# Nanobody substitutions against a NIPSNAP domain-containing protein

Target, a NIPSNAP domain-containing protein from Actinomycetes: MTAYELRIYEAATGKMALLKDALRELAAPLMAEYGMRIAGLWSTTDDRVLYWVVEHHGTGDPDANWHGFHEDPRWTKGLAERTKGDSFVAGTQSIPLAGVAGFPPW

Starting nanobody, numbered sequentially along the chain: DVQLVESGGGVVQPGGSLRLSCVASGYIFRYHDNGWYRQAPGKEREKVAHITTSSRAYYADSAKGRFTISRDESKNTVYLQMNSLRPEDTAAYYCRAFDPSDFLSYWGQGTLVTVSS

Predicted complex (target, then binder):
Amino acid sequence: MTAYELRIYEAATGKMALLKDALRELAAPLMAEYGMRIAGLWSTTDDRVLYWVVEHHGTGDPDANWHGFHEDPRWTKGLAERTKGDSFVAGTQSIPLAGVAGFPPW
Amino acid sequence: DVQLVESGGGVVQPGGSLRLSCVASGYIFRYHDNGWYRQAPGKEREKVAHITTSSRAYYADSAKGRFTISRDESKNTVYLQMNSLRPEDTAAYYCRAFDPSDFLSYWGQGTLVTVSS
Repeated sequence: MTAYELRIYEAATGKMALLKDALRELAAPLMAEYGMRIAGLWSTTDDRVLYWVVEHHGTGDPDANWHGFHEDPRWTKGLAERTKGDSFVAGTQSIPLAGVAGFPPW
Repeated sequence: DVQLVESGGGVVQPGGSLRLSCVASGYIFRYHDNGWYRQAPGKEREKVAHITTSSRAYYADSAKGRFTISRDESKNTVYLQMNSLRPEDTAAYYCRAFDPSDFLSYWGQGTLVTVSS
């Protein structure tokens, strides 16, 4: 049972490249271990905001998947090492998504 | 202008109770997880309780059975009910709002809880 969510990340000033690197190099591989895949990732043309879709596999329970993920020391220590107390993100939203009948699931 | 403002701290005897409140503004409350953390003098800050956007709660072992986290979206407020308090619960208590992936955190200024006879 697959669930999707749209995540909208406003990059902190000067941090977009670091944010993209952290998502590619640290978050995505660990997310895969917790039943999550980045199904798509786009930036706005001014490179200030990321729009990305997370696909939740198996149970499709986003709460359980994220809870396991953010409790993993590889994530918590890895993110802390990259940010050094200086967040890469200035604002976030997470919006659950449902498929629309008659359209492919991407 | 994100703000998290804690209140409800104070001095209480062992075995007593306190209810902490955290009023949030400047962001979309329902899209963030909330947590309560504490830091005793000379210690690292530690998680006490975590409530998700769907109201699922998680607790540190030291808090299970004594503390309850809850939230009221209509008031943009997160609560920590603390019962059966012990001297080792003495700490500054901080409210946190964060996205589930933990890329973004907002913190309050803290409220002091002292448990002593």

All structures and binding outcomes here come from computational prediction and have not been measured.

1. The first candidate is F103W. In CDR3, F103 sits against target Y9, L19, A22, L23, W75, L79 and V89, and its backbone hydrogen-bonds to S87. The predicted verdict on F103W is reduced binding. The model finds no reliable placement for the nanobody, perhaps because the larger indole does not fit this hydrophobic pocket. The starting sequence remains the working design.

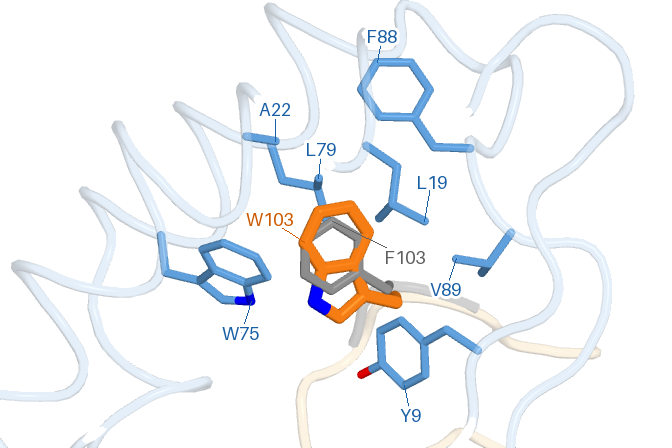
F103W among target Y9, L19, W75, L79 and V89, with the old side chain gray, the new one orange and target residues blue. Only one of the repeated predictions is pictured each time, with dashes for its possible hydrogen bonds; the text goes by what most predictions agree on, which may be fewer bonds.

2. S54R replaces a CDR2 serine that hydrogen-bonds to target D63. The computed effect is favorable for binding. The arginine forms a salt bridge with D63 and lies against both it and P62. A long, positive side chain plausibly suits this acidic surface better than a short hydroxyl does. S54R enters the working design.

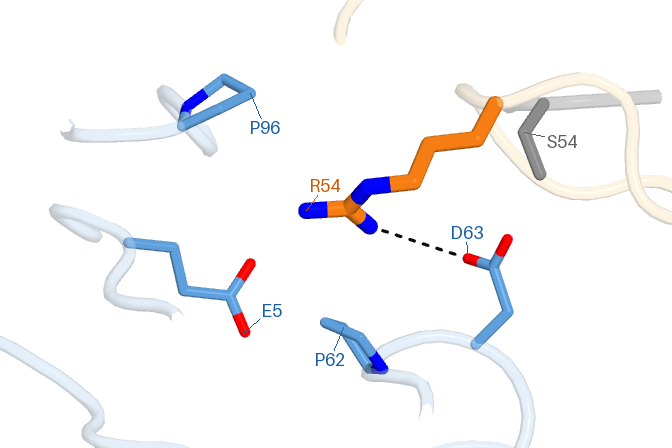
S54R with target E5, P62, D63 and P96.

3. Y58S+Y106Q replaces two tyrosines. Y58, in CDR2, rests on target H67 and hydrogen-bonds to the backbone of D63 and A64, while Y106, in CDR3, only grazes A90. Our calculations indicate that the pair strongly disfavors complex formation. No dependable binding arrangement emerges. Y58 has more contacts to lose, but the two effects cannot be separated, and neither substitution is kept.

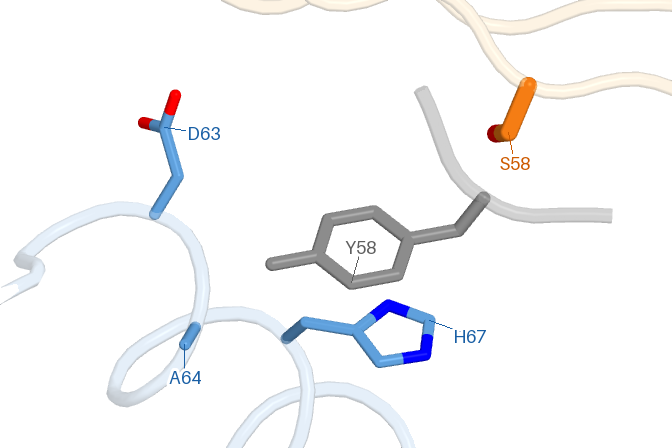
Y58S with target D63, A64 and H67.

4. Next comes R56P+L104W. In CDR2, R56 forms a salt bridge with target D61 and touches D63; in CDR3, L104 lies on V89, G91 and T92. Under this variant, interaction with the target is predicted to be disfavored. P56 still touches D63 but loses the salt bridge. W104 retains the leucine's contacts and adds a hydrogen bond to the A90 backbone, while binder F103 gains contact with target F88. The lost charge pair or proline's rigidity may outweigh these gains, though the tryptophan could also be responsible. Both are dropped.

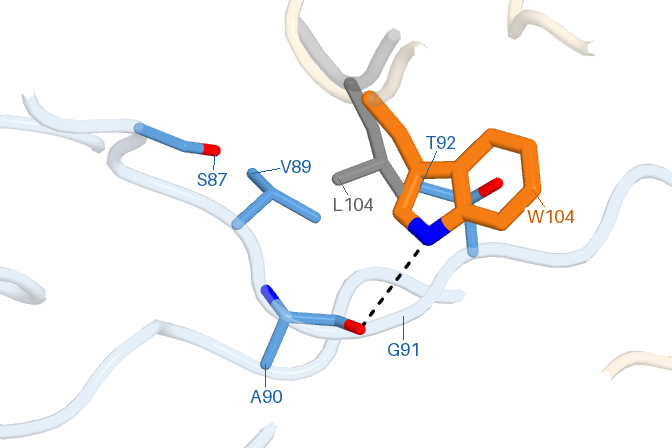
L104W with target V89, A90, G91 and T92.

5. P100S changes a CDR3 proline that leans on target W66. Adding it to the binder should make binding tighter, according to the model. The serine keeps the W66 contact and gains a hydrogen bond to target R7. The benefit probably comes from offering that arginine a polar partner, which proline's side chain cannot do. P100S is carried forward.

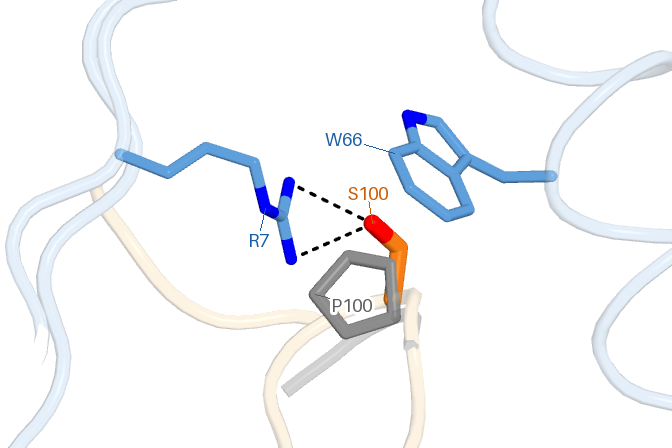
P100S with target R7 and W66.

6. Y58T+S100G alters both CDR2 and CDR3. Y58 contacts target H67 and the D63 backbone, while S100 engages R7 and W66. The predicted verdict is greatly reduced binding, with no reliable pose. Threonine lacks tyrosine's reach, and glycine removes a hydroxyl while loosening the loop, so either could contribute. The working design keeps Y58 and S100.

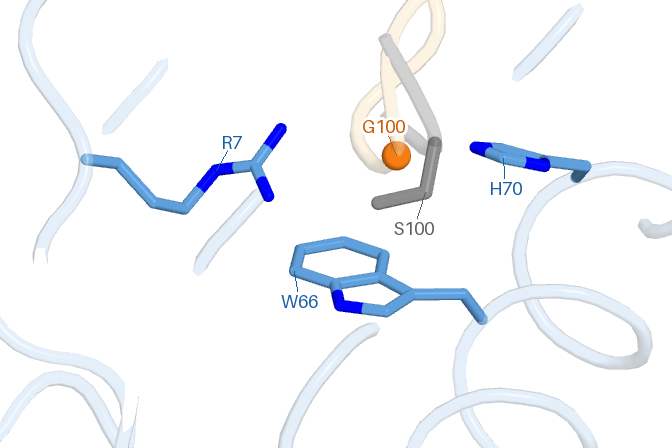
S100G with target R7, W66 and H70.

7. D102T replaces a CDR3 aspartate that touches target H70. The modelled effect is strongly unfavorable for binding, and the nanobody cannot be placed with confidence. That single contact hardly explains so large a loss; the aspartate may help shape the loop. D102 stays.

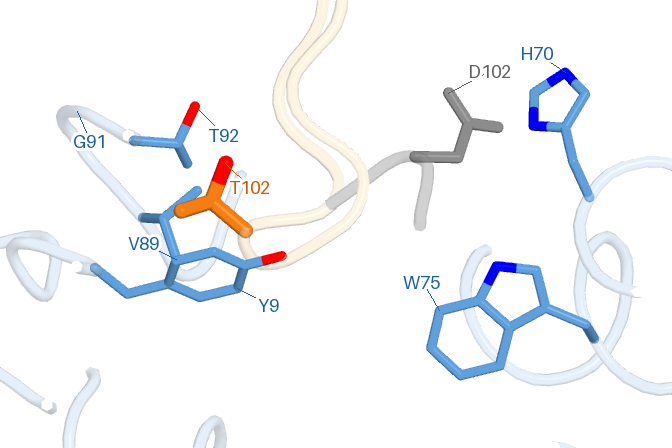
D102T laid onto the earlier design's pose, with target Y9, H70, W75 and V89.

8. Y31G+R54K changes Y31 in CDR1, which lies against target Q93 and I95, and R54, which touches P62 and forms a salt bridge with D63. Our calculations indicate that this candidate disfavors complex formation. G31 merely brushes S94. K54 touches D63 without the salt bridge or the P62 contact, and binder Y58 loses its hydrogen bond to the D63 backbone. Contacts thin out at both sites, so neither substitution can be blamed alone. The pair is discarded.

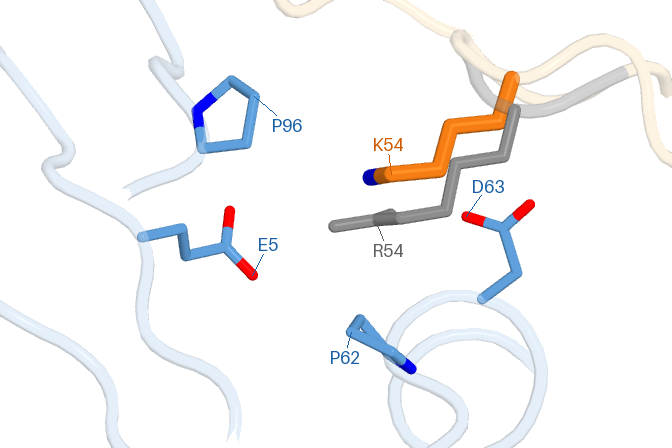
R54K with target E5, P62, D63 and P96.

9. F103Y adds a hydroxyl to the ring held among target Y9, L19, A22, L23, W75, L79 and V89. Under this variant, interaction is expected to be strongly disfavored. As with tryptophan, no credible pose results. Both replacements are larger than phenylalanine and carry a polar group, which this pocket seems unable to accommodate. The working design is unchanged.

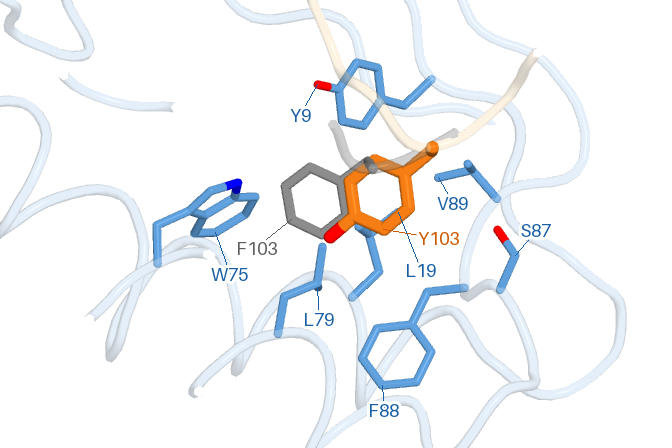
F103Y with target Y9, L19, W75, L79 and V89.

10. N34L changes a CDR1 residue with no persistent target contact. Adding it is predicted to make binding tighter. The leucine makes no steady contact either, but its surroundings shift. Binder Y27 gains a hydrogen bond to the backbone of target T92, and Y58 gains one to that of A64, while Y31 loses target I95 and D102 loses H70. The benefit is presumably indirect, perhaps through better packing beneath the loops. N34L joins the working design.

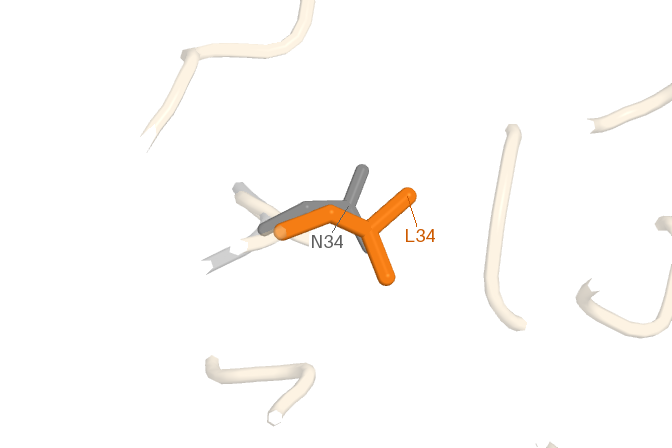
N34L, with no target residue near enough to be drawn.

11. Y106S shortens the CDR3 tyrosine that grazes target A90. The computed verdict is improved binding. The serine has no lasting target contact, but binder S101 now touches target F69, and D102 regains H70. Removing the ring may let CDR3 settle more closely. The tyrosine is evidently dispensable here, which casts more suspicion on Y58S in candidate 3. Y106S is retained.

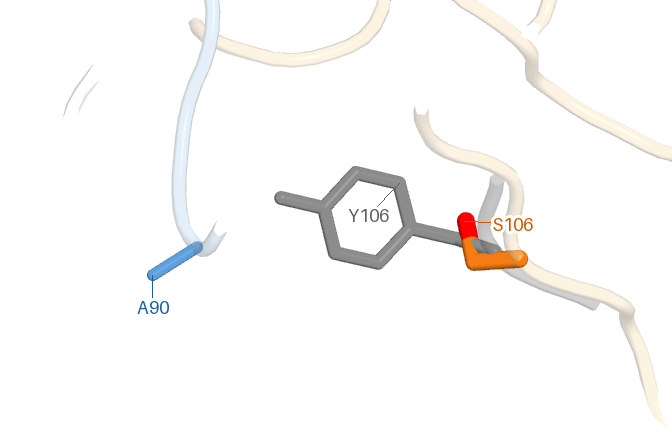
Y106S with target A90.

12. F98Y adds a hydroxyl to a CDR3 ring that rests on target H70. The predicted effect is strongly unfavorable for binding. The tyrosine still touches H70, although binder S101 loses target F69. These small changes do not account for the size of the loss, and the hydroxyl may simply be poorly accommodated. F98 stays.

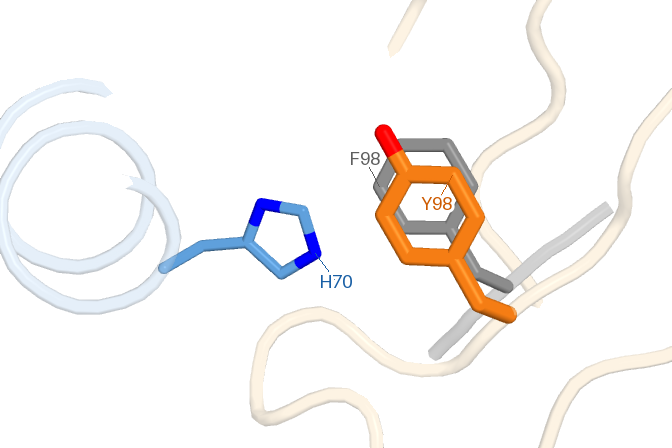
F98Y with target H70.

13. F103L puts an aliphatic side chain in place of the ring touching target Y9, L19, L23, W75, L79 and V89. Our calculations indicate that it strongly disfavors complex formation. Leucine reaches only Y9, W75 and L79, and binder S101 again loses target F69. Hydrophobicity alone appears insufficient, so the fit to the pocket probably matters too. The substitution is dropped.

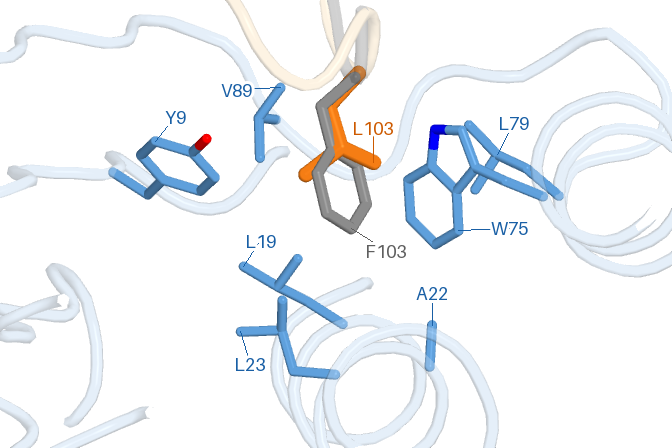
F103L with target Y9, L19, L23, W75, L79 and V89.

14. S101E changes a CDR3 serine that hydrogen-bonds to target Y9, touches W66 and F69, and bonds through its backbone to W75. Under this variant, interaction is predicted to be strongly disfavored. The glutamate keeps those contacts, adds packing against target W52 and W75, and forms a salt bridge with R7, while the binder's F103 backbone bonds to S87. However, binder D99 loses its own salt bridge to R7, the S100 backbone loses a hydrogen bond to H70, and L104 loses G91. The new carboxylate likely competes with D99, and burying it among aromatic rings may be costly. The working design keeps S101.

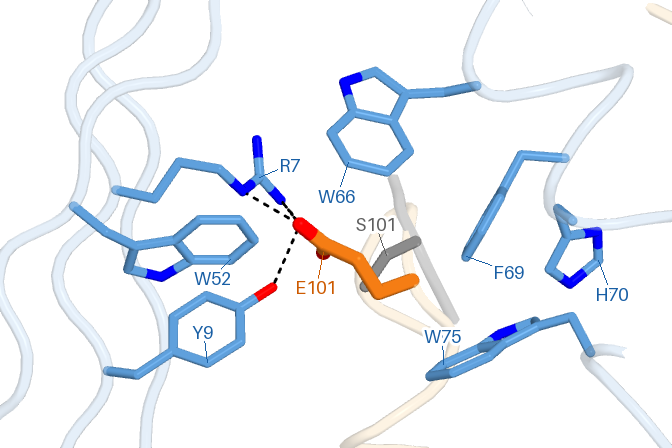
S101E with target R7, Y9, W52, W66, F69 and W75.

15. D99M replaces the CDR3 aspartate that forms a salt bridge with target R7, hydrogen-bonds to Y9 and touches T92. The model suggests that adding it should make binding much weaker. No trustworthy pose remains. Methionine cannot reproduce either polar interaction, which suggests that the carboxylate anchors the loop. D99 is kept.

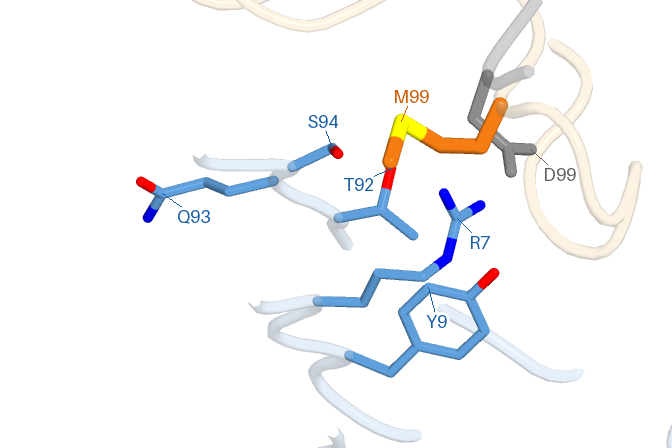
D99M with target R7, Y9 and T92.

16. H32F+F103I pairs a CDR1 substitution with one in the pocket. H32 hydrogen-bonds to target T92, and F103 contacts Y9, L19, L23, W75, L79 and V89. The predicted verdict is improved binding. F32 only skims T92, I103 touches Y9, W75, L79 and V89, and binder D99 loses its hydrogen bond to Y9. The contacts do not explain the gain. Isoleucine does keep V89, which leucine lost, so its branching may fit better, but neither substitution is tested alone. Both enter the working design.

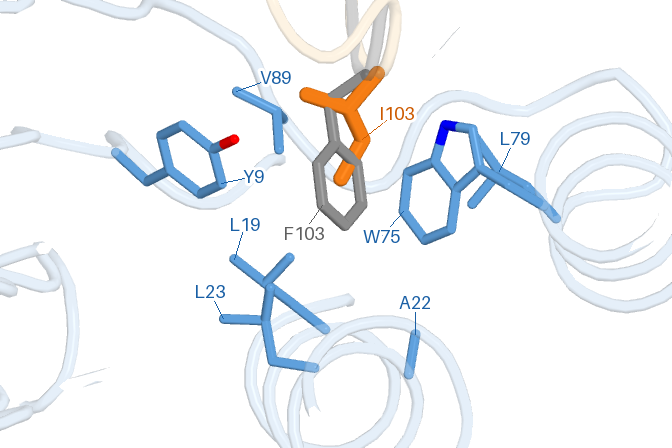
F103I with target Y9, L19, L23, W75, L79 and V89.

17. R54E reverses the charge of a CDR2 residue that now forms salt bridges with target E5 and D63. The computed effect is strongly unfavorable for binding, and the model settles on no convincing complex. A carboxylate facing two acidic residues probably replaces attraction with repulsion, consistent with arginine's earlier advantage over serine. R54 stays.

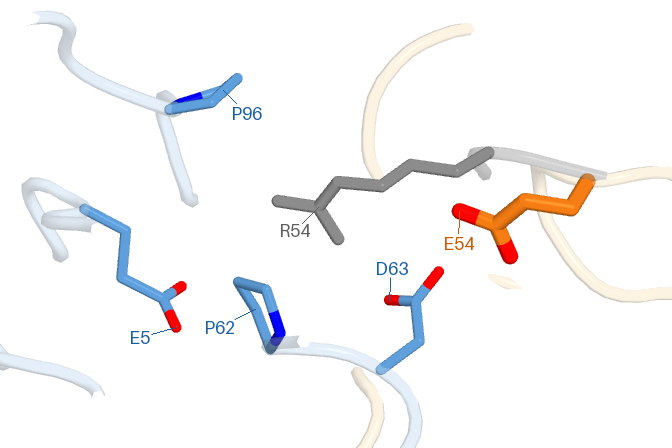
R54E with target E5, P62, D63 and P96.

18. F98D exchanges the CDR3 ring on target H70 for a small acid. Our calculations indicate that it strongly disfavors complex formation. No reliable pose is found. Together with F98Y, this suggests a preference for a nonpolar side chain here, possibly to support the loop as well as to touch H70. The substitution is discarded.

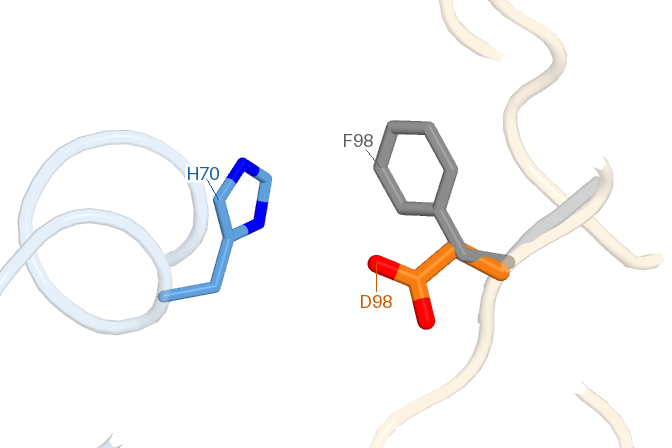
F98D laid onto the earlier design's pose, with target H70.

19. R56K changes the CDR2 arginine that forms a salt bridge with target D61 and touches D63. Under this variant, interaction is predicted to be essentially unaffected. Lysine preserves both contacts, so either positive side chain seems adequate. With nothing gained, the working design keeps R56.

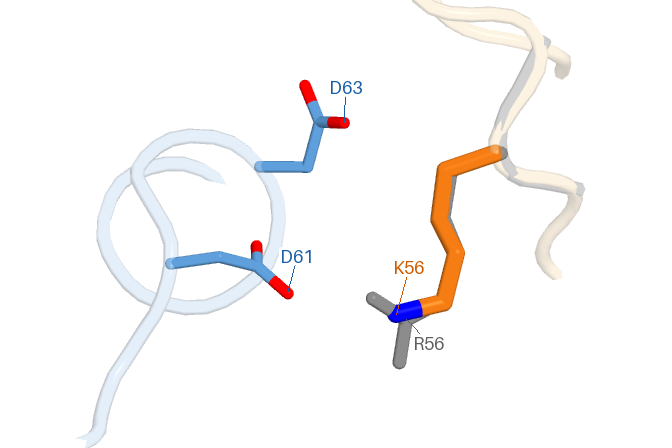
R56K with target D61 and D63.

The best design overall carries H32F+N34L+S54R+P100S+F103I+Y106S. It is predicted to bind far better than the starting nanobody, and its interface is modelled with confidence.

Final sequence: DVQLVESGGGVVQPGGSLRLSCVASGYIFRYFDLGWYRQAPGKEREKVAHITTRSRAYYADSAKGRFTISRDESKNTVYLQMNSLRPEDTAAYYCRAFDSSDILSSWGQGTLVTVSS

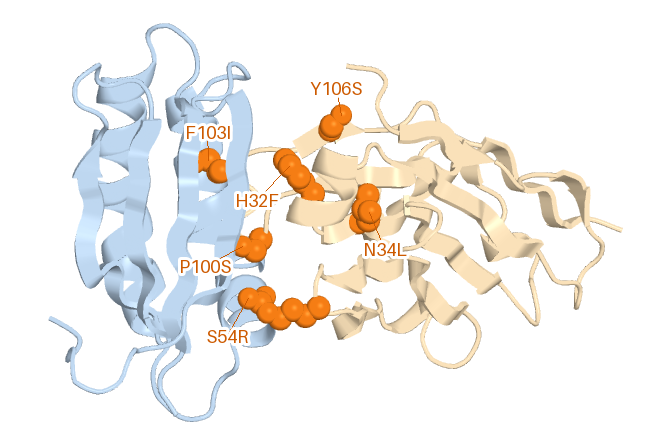
The whole final complex, with the target pale blue, the binder pale orange and side chains that differ from the start shown as orange spheres.

Against this target, the predictions favor a CDR2 that brings positive charge to the acidic E5, D61 and D63. That means arginine at binder position 54, where glutamate should be avoided, and arginine or lysine at 56. Binder Y58 adds packing on target H67 and hydrogen bonds to the neighboring backbone, and both candidates that shorten it fare poorly, though each carries a second substitution. Binder Y27, Y31, K47 and T52 supply further polar contacts to target T92, Q93, E71 and D63, respectively.

In CDR3, the predictions favor aspartate at 99 to pair with target R7, and small polar serines at 100 and 101 to bond with R7 and Y9 while lying against W66. A second acid at 101 is disfavored despite its extra contacts. Binder F98 and D102, both touching target H70, are best left as they are.

The pocket formed by target Y9, W75, L79 and V89 favors a well-fitting nonpolar side chain at binder position 103: phenylalanine, or isoleucine in the company of F32. Tryptophan, tyrosine and leucine all lower predicted binding. Finally, leucine at 34 and serine at 106 are favored without steady target contacts, so residues that may position the loops deserve attention alongside those that touch the target.